The target is a bacterial DUF5655 domain-containing protein, and the binder is a nanobody (VHH) of 113 residues. Every binding outcome here, like every structure, comes from computation rather than measurement.

Target sequence: MDINSFLNELLHELSQLDFIDRVDFHLEIITIKGRVFLKKELYFLEIYYNEQTGTTAFALIENRKRIWGIDYDNVKEWHEHPIENPEIHKAITNKSISEVLKELQKIYDSL

Starting design: QVQLQESGGGLVQPGGSLRLSCAASGTSSITDEVGWYRQAPGKERELVASIIGDYFAHYAESVEGRFTISRDNVKNTLYLQMNSLKPEDTAMYYCRDFVYQSWGQGTQVTVSS

Modelled complex:
């Protein structure tokens, strides 16, 4: 998926959520880096995507620390950093942007 | 293509600490997707830690809680802080850039009493 298609899908899915405050994305040639600021001000979702490697990373950040995440890279494939113990990596199946954001919604509701 | 150079290896007693550094040479920068591997004599290279950007760190189970990967984007440098070192950590340590699939030349870490 090229970075424009990734960004368009991401923005579409984010627009469906009622807990997003604002977004700040920076596009380079083959990468997207950015933050999705949540209405609960202590939290933002950090996002990274590289269209060449397929590397995809989502991390919920509280006070400069990842408290949850879902990632893909070509070494570990898909894995989760669960909110109950963010230091571990739990192997998971392939996740769509929609599936990641549905999990974020569940976490956000319990914050 | 990026050329990587490790430093900070040495001889240390069990329980000691070292900090490894990795920098790109010339006008190159390390990318957002970088990590550390190690290779003990007679063994395969293994991933020790990797990091994407500032927040997406991962560690091998054998080093979790003892090692910390970090980056300094101003200095364009990747670090590996190694605490509570054990003889089993003795190896040549390599940094790698996953985007360019580039390796450093290695720095030796030796943990012995």
């Amino acid at each position: 998926m090229d970075i424009n298609s990734f960004l368009n899908e991401l923005l579409h899915e984010l627009s469906q959520l009622d807990f997003i405050d604002r977004v700040d994305f920076h596009l380079e040639i083959i990468t997207i880096k950015g933050r999705v600021f949540l209405k609960k001000e202590l939290y933002f979702l950090e996002i990274y995507y590289n269209e060449q490697t397929g590397t995809t990373a989502f991390a919920l950040i509280e006070n400069r620390k990842r408290i949850w995440g879902i990632d893909y890279d070509n070494v570990k494939e898909w894995h989760e950093h669960p909110i109950e113990n963010p230091e571990i990596h739990k192997a998971i199946t392939n996740k769509s942007i929609s599936e990641v954001l549905k999990e974020l919604q569940k976490i956000y509701d319990s914050l | 293509q990026v050329q990587l150079q490790e430093s900070g290896g040495g001889l240390v007693q069990p329980g000691g600490s070292l900090r490894l550094s990795c920098a790109a040479s010339g006008t190159s920068s390390i990318t957002d997707e970088v990590g550390w591997y190690r290779q003990a004599p007679g063994k395969e290279r293994e991933l020790v830690a990797s990091i994407i950007g500032d927040y997406f760190a991962h560690y091998a189970e054998s080093v979790e809680g003892r090692f910390t990967i970090s980056r300094d984007n101003v200095k364009n440098t990747l670090y590996l802080q190694m605490n509570s070192l054990k003889p089993e950590d003795t190896a040549m340590y390599y940094c790698r850039d996953f985007v360019y699939q580039s390796w450093g030349q290695g720095t030796q870490v030796t943990v012995s009493s």

Numbering runs sequentially along each chain, with no antibody scheme. The nanobody sits against a site made mostly of strands. In its CDR1, D32 forms a salt bridge with target K33, and E33 hydrogen-bonds to target Y48, N50, T53 and T55.

In CDR2, I52 rests on target Y48, Y55 lies against target E46, I61 and R64, and F56 covers target E46, A57, F58 and A59. The backbone of binder A57 hydrogen-bonds to target R66, and binder H58 meets target K76 and H89. From CDR3, F98 touches target V75. Each mutant is compared with the best design so far, and its swaps always name binder residues.

We begin with Y55F and F56Y, and due to this pair the predicted interaction is undermined. One ring gives up a hydroxyl and its neighbor acquires one. Both originally lie against target E46, but the mutant cannot be placed reliably, so we have no new contacts to read and cannot divide the blame.

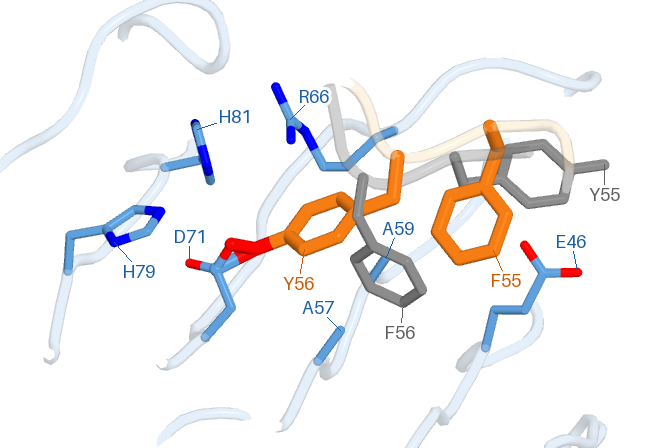
Binder swaps Y55F and F56Y near target E46, A57, A59 and R66, with old side chains gray, new ones orange and target residues blue. Here and below, any dashes link polar atoms that lie close in one sampled model; some don't hold up in repeat predictions, and the text doesn't count them.

For this binder, Y55R is predicted to hinder binding. Again no dependable pose emerges. Arginine might pair with target E46, but the tyrosine it replaces also touches target R64, so repulsion between positive charges is one possible explanation.

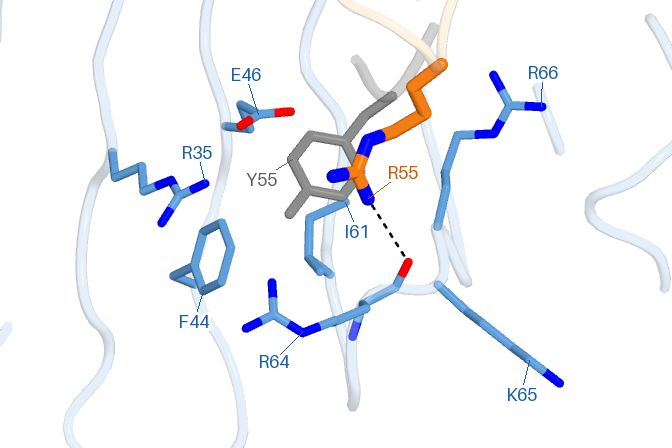
Y55R among target E46, I61, R64 and R66.

The combination of E33D and Y55V is a predicted loss for binding. Aspartate is one carbon shorter than glutamate and may fall short of the hydrogen-bonding groups around target Y48 and N50, while valine removes the ring from target I61 and R64. With the pose uncertain and both swaps made together, these remain guesses.

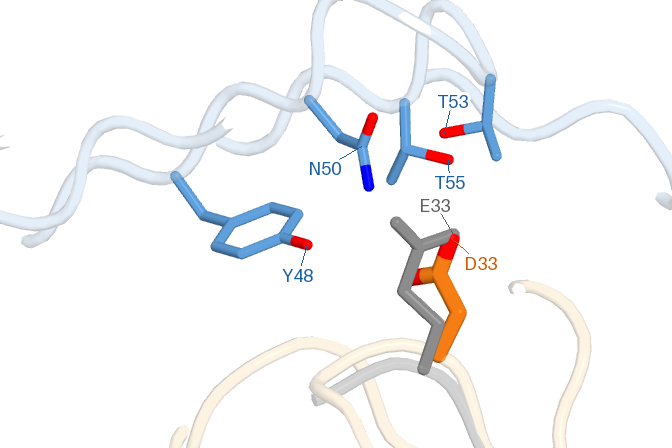
E33D, laid onto the earlier design's pose, beside target Y48, N50, T53 and T55.

The way I see it, Y55T is a non-event for predicted binding. Threonine gives up the tyrosine's contacts with target I61 and R64, but keeps touching target E46 and adds a hydrogen bond to it. The trade appears roughly even, and the starting design stays in place.

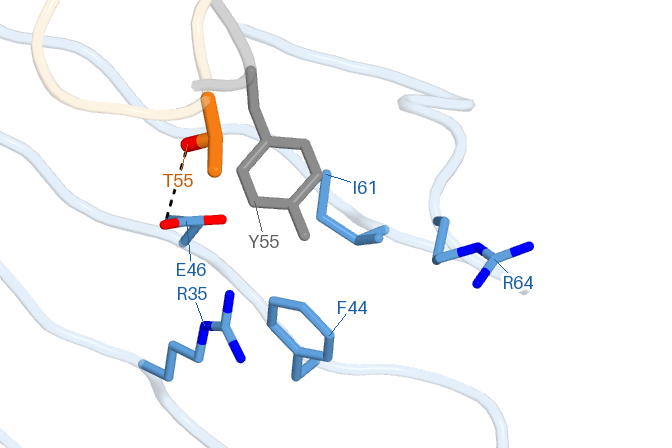
Y55T with target E46, I61 and R64.

Due to I52L, the modelled interaction is weakened. Isoleucine rests on target Y48, whereas the leucine mutant finds no convincing placement. The two residues are equal in size but branch at different carbons, which suggests that shape matters here.

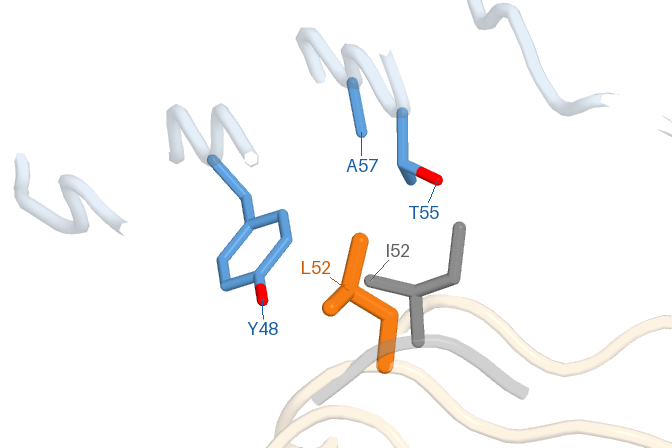
I52L beside target Y48, T55 and A57.

For this binder, G53L with H58D is expected to help binding. Glycine has no lasting contact, while leucine fills space against target K33, E46 and Y48. At position 58, aspartate gives up histidine's packing against target K76 but hydrogen-bonds to target H81 and H89, despite approaching the negative target D71 and D73. Either swap could be responsible, and both go forward in the new best design so far.

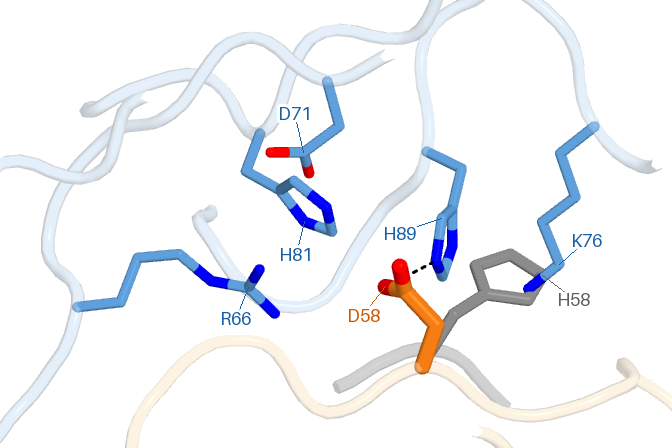
H58D among target R66, D71, K76, H81 and H89.

F56Y, now on its own, is a loss for computed binding. Tyrosine forms a hydrogen bond to the backbone of target E46 but loses contact with target F58. The bonds from the binder A57 backbone to target R66 and from binder D58 to target H81 also disappear. Accommodating the hydroxyl seems to disturb the loop, so a new hydrogen bond need not be a net benefit.

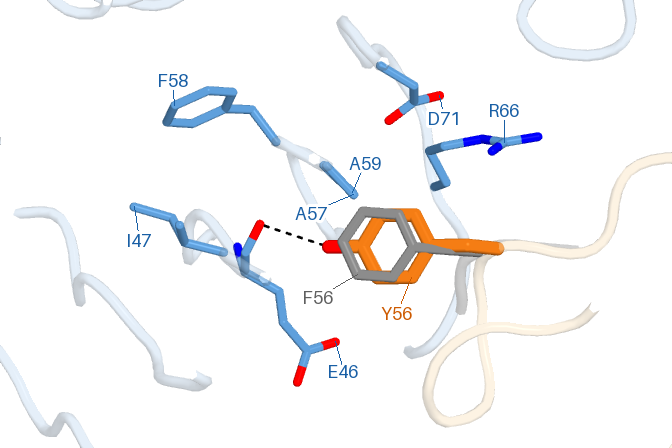
F56Y with target E46, A57, F58 and A59.

As I read the prediction, E33L with F56H is a large loss for binding. Leucine cannot make the glutamate's hydrogen bonds to target Y48, N50 and T55, and histidine brings a smaller, more polar ring to the patch around target A57 and A59. Either could be costly, but there is no trustworthy pose to inspect.

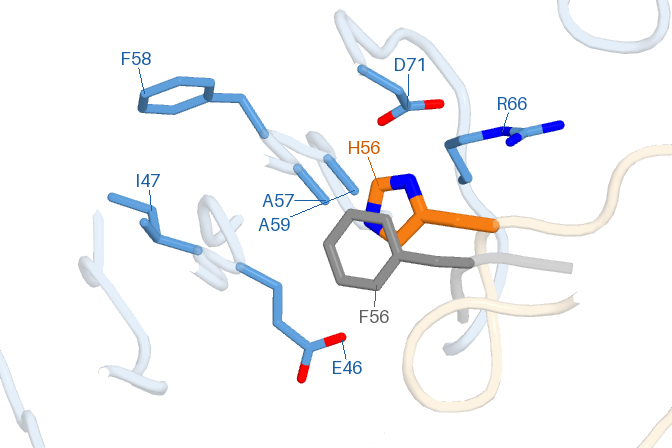
F56H near target E46, A57, F58 and A59.

Due to V34M and A57I, the predicted interaction is reinforced. The swapped residues' own contacts do not explain this: position 34 has no consistent target contact before or after, and I57 only grazes target R66 where alanine had a backbone hydrogen bond. Nearby, binder D54 gains a salt bridge to target R35, though close to the like-charged target E46, and binder Y55 reaches target F44. Binder D58 loses its bond to target H81. The effect may be indirect, through loop shape. Both swaps are kept.

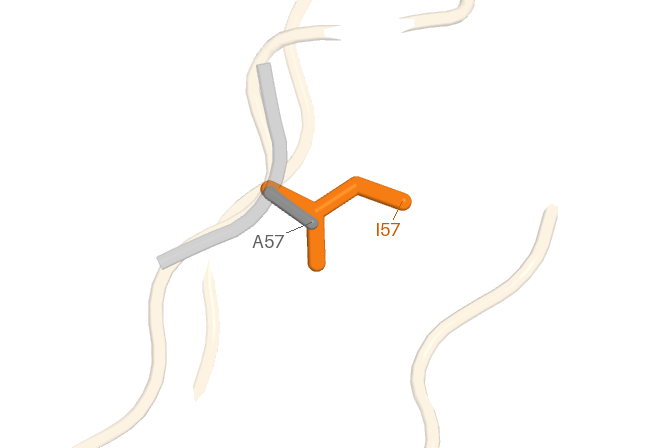
A57I, with no target residue close enough to be drawn.

For the binder as it now stands, Y55T helps predicted binding. Threonine again hydrogen-bonds to target E46, giving up the ring's contacts with target F44, I61 and R64. Elsewhere, binder D32 settles against target Y48 and binder E33 gains a bond to target T53, while the salt bridge from binder D54 to target R35 goes. This swap was neutral in the starting design, so its value evidently depends on the surrounding residues. It joins the best design so far.

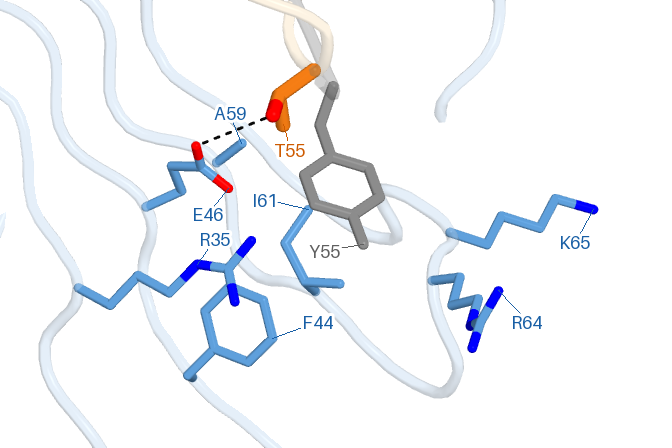
Y55T with target F44, E46, I61 and R64.

S50D together with Y59W is an expected loss for binding. Aspartate turns serine's hydrogen bond to target K76 into a salt bridge, but also sits near the negative target D73. Tryptophan, like the tyrosine before it, only brushes the target. Binder D32 and L53 both come off target Y48, so the salt bridge may be bought at the expense of fit elsewhere.

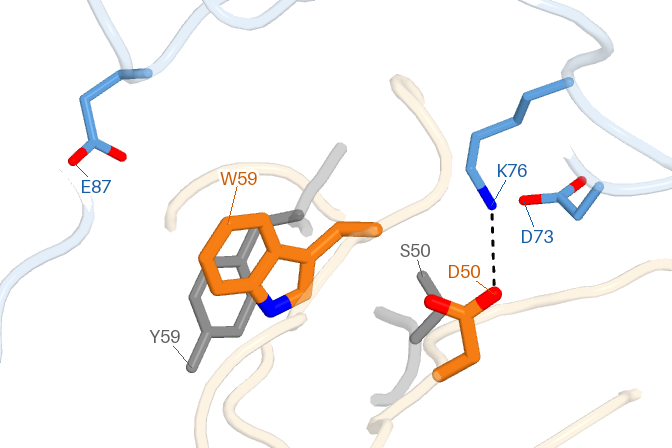
S50D and Y59W near target D73, K76 and E87.

The way I see it, I52L in this background is a large predicted loss for binding. Leucine still touches target Y48, but binder F56 no longer does, and binder S50 loses its hydrogen bond to target K76. Isoleucine's branch close to the backbone may help hold its neighbors in position, which would fit the earlier result for this swap too.

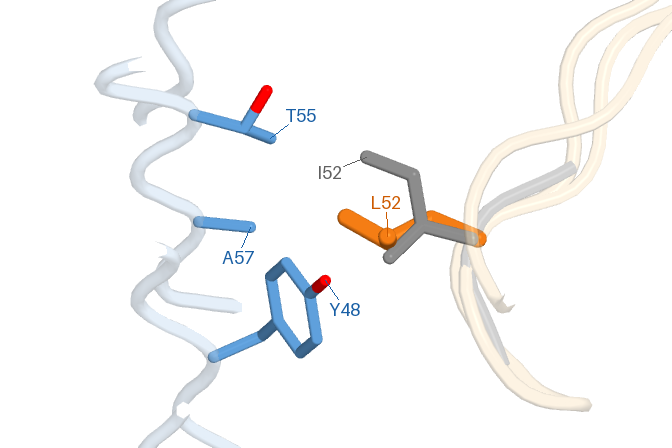
I52L against target Y48, with target T55 and A57 nearby.

Due to L53H, the computed interaction is undermined. Leucine touches both target K33 and Y48, while histidine keeps only K33. A flat, polar ring is probably a poorer match for the face of that tyrosine than leucine's branched hydrocarbon.

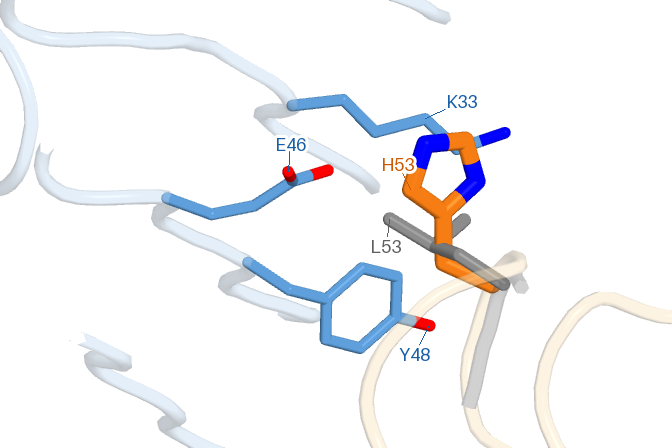
L53H with target K33, E46 and Y48.

For this binder, I52T with L53F is predicted to hinder binding. Threonine keeps isoleucine's early branching and its contact with target Y48, but offers less nonpolar surface. Phenylalanine touches target K33 and E46 and leaves Y48. Both swaps plausibly thin the cover over that tyrosine, though we cannot separate their effects.

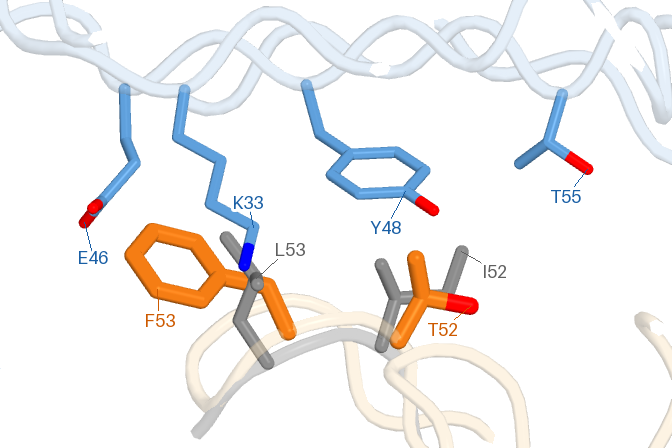
I52T and L53F around target K33, E46, Y48 and T55.

The pair S50A and I57F is a modelled loss for binding. Alanine lacks the hydroxyl that serine offers target K76, and that contact vanishes. In this comparison both isoleucine and phenylalanine at 57 bond to target R66 through the backbone, while binder F56 loses its touch on target I47. The missing hydroxyl is a natural suspect, but it is not tested alone.

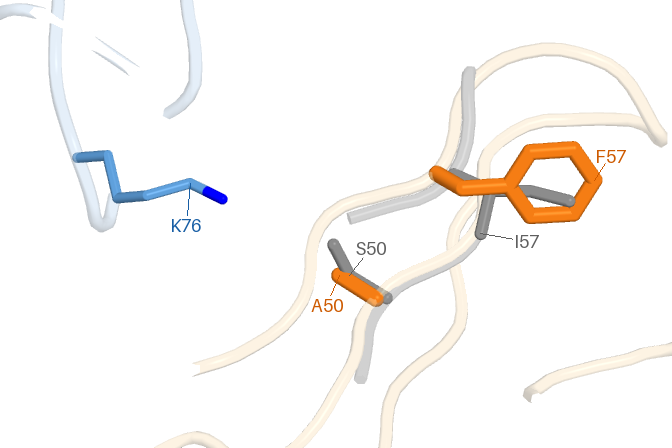
S50A and I57F, with target K76.

To my eye, L53I with F56P is a loss for predicted binding. Isoleucine trades target Y48 for E46. Proline makes a backbone hydrogen bond to target R66 but abandons the broad patch that phenylalanine covers. The binder shifts, losing the bonds from its E33 to target T53 and its S50 to target K76, which suggests that the replaced side chains help set its position.

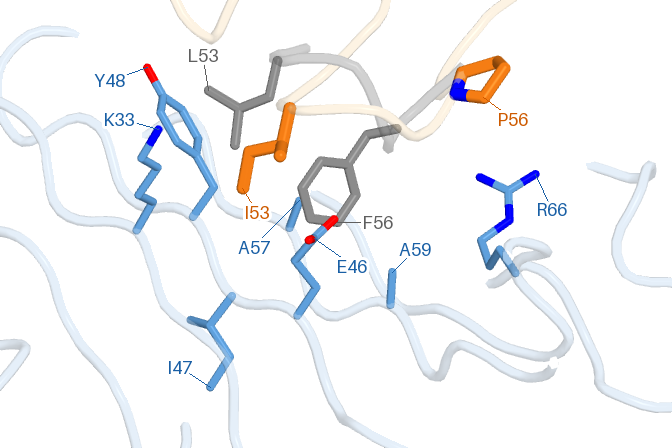
L53I and F56P near target K33, E46, Y48, A57 and R66.

Due to E33G and L53P, the expected interaction is severely undermined. Glycine erases the glutamate's whole hydrogen-bond network, and proline keeps target Y48 but loses target K33. As the pose moves, binder D32 takes over bonds to target T53 and T55 and gives up its salt bridge to target K33. That rearrangement is apparently a poor substitute.

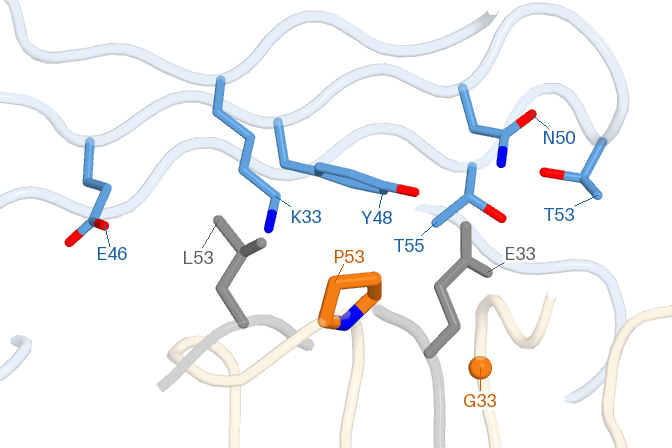
E33G and L53P with target K33, Y48, N50, T53 and T55.

For this binder, D32E with V99Y is predicted to hinder binding greatly. Glutamate preserves the salt bridge to target K33 and the contact with target Y48, and it escapes the nearby negative charge of target E28. In CDR3, tyrosine lies against target I30 where valine touched target T53, and binder E33 loses its bond to that threonine. These modest changes do not fully explain so large a drop.

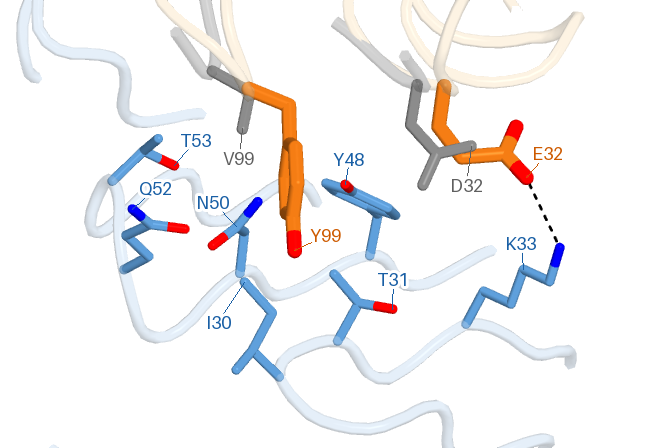
D32E and V99Y near target I30, K33, Y48 and T53.

The best design overall therefore carries V34M, G53L, Y55T, A57I and H58D. Its predicted binding is far better than the starting design's, and its interface is modelled with confidence.

Final design: QVQLQESGGGLVQPGGSLRLSCAASGTSSITDEMGWYRQAPGKERELVASIILDTFIDYAESVEGRFTISRDNVKNTLYLQMNSLKPEDTAMYYCRDFVYQSWGQGTQVTVSS

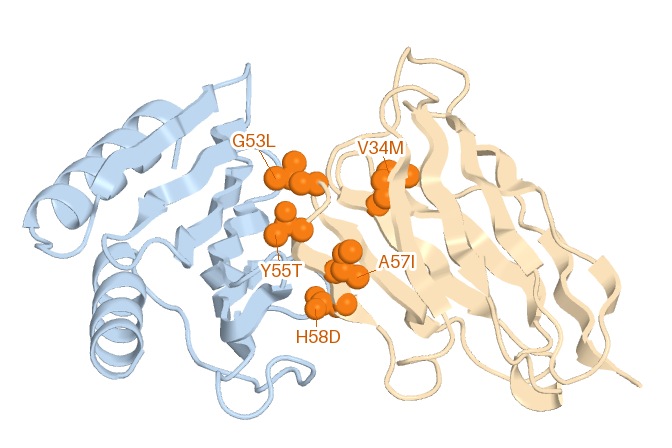
The whole final complex, with the target pale blue, the binder pale orange and the side chains that differ from the start as orange spheres.

What does this target want from a binder? The predictions favor close nonpolar packing around target Y48, supplied by isoleucine at binder position 52 and leucine at 53, with phenylalanine at 56 spreading across target residues 46 to 48 and 57 to 59. They also favor keeping glutamate at binder 33, where it bonds to target Y48, N50, T53 and T55, and aspartate at 32 opposite target K33, although changes at these two positions are only tested in pairs.

Around that core, the favored binder side chains are small and polar: serine at 50 for target K76, threonine at 55 for target E46, and aspartate at 58, which in the final model forms salt bridges with target R66 and K76 and hydrogen bonds with target H81 and H89. Binder I57 holds target R66 through its backbone and arrives together with M34, while binder F98 and V99 rest on target V75 and T53.

The predictions argue against leucine at binder 52, histidine at 53, arginine at 55 and tyrosine at 56, and mutants that put proline into CDR2 or replace binder E33 all fare worse. Even a conservative swap or an added polar bond is best avoided when it unsettles the contacts around it.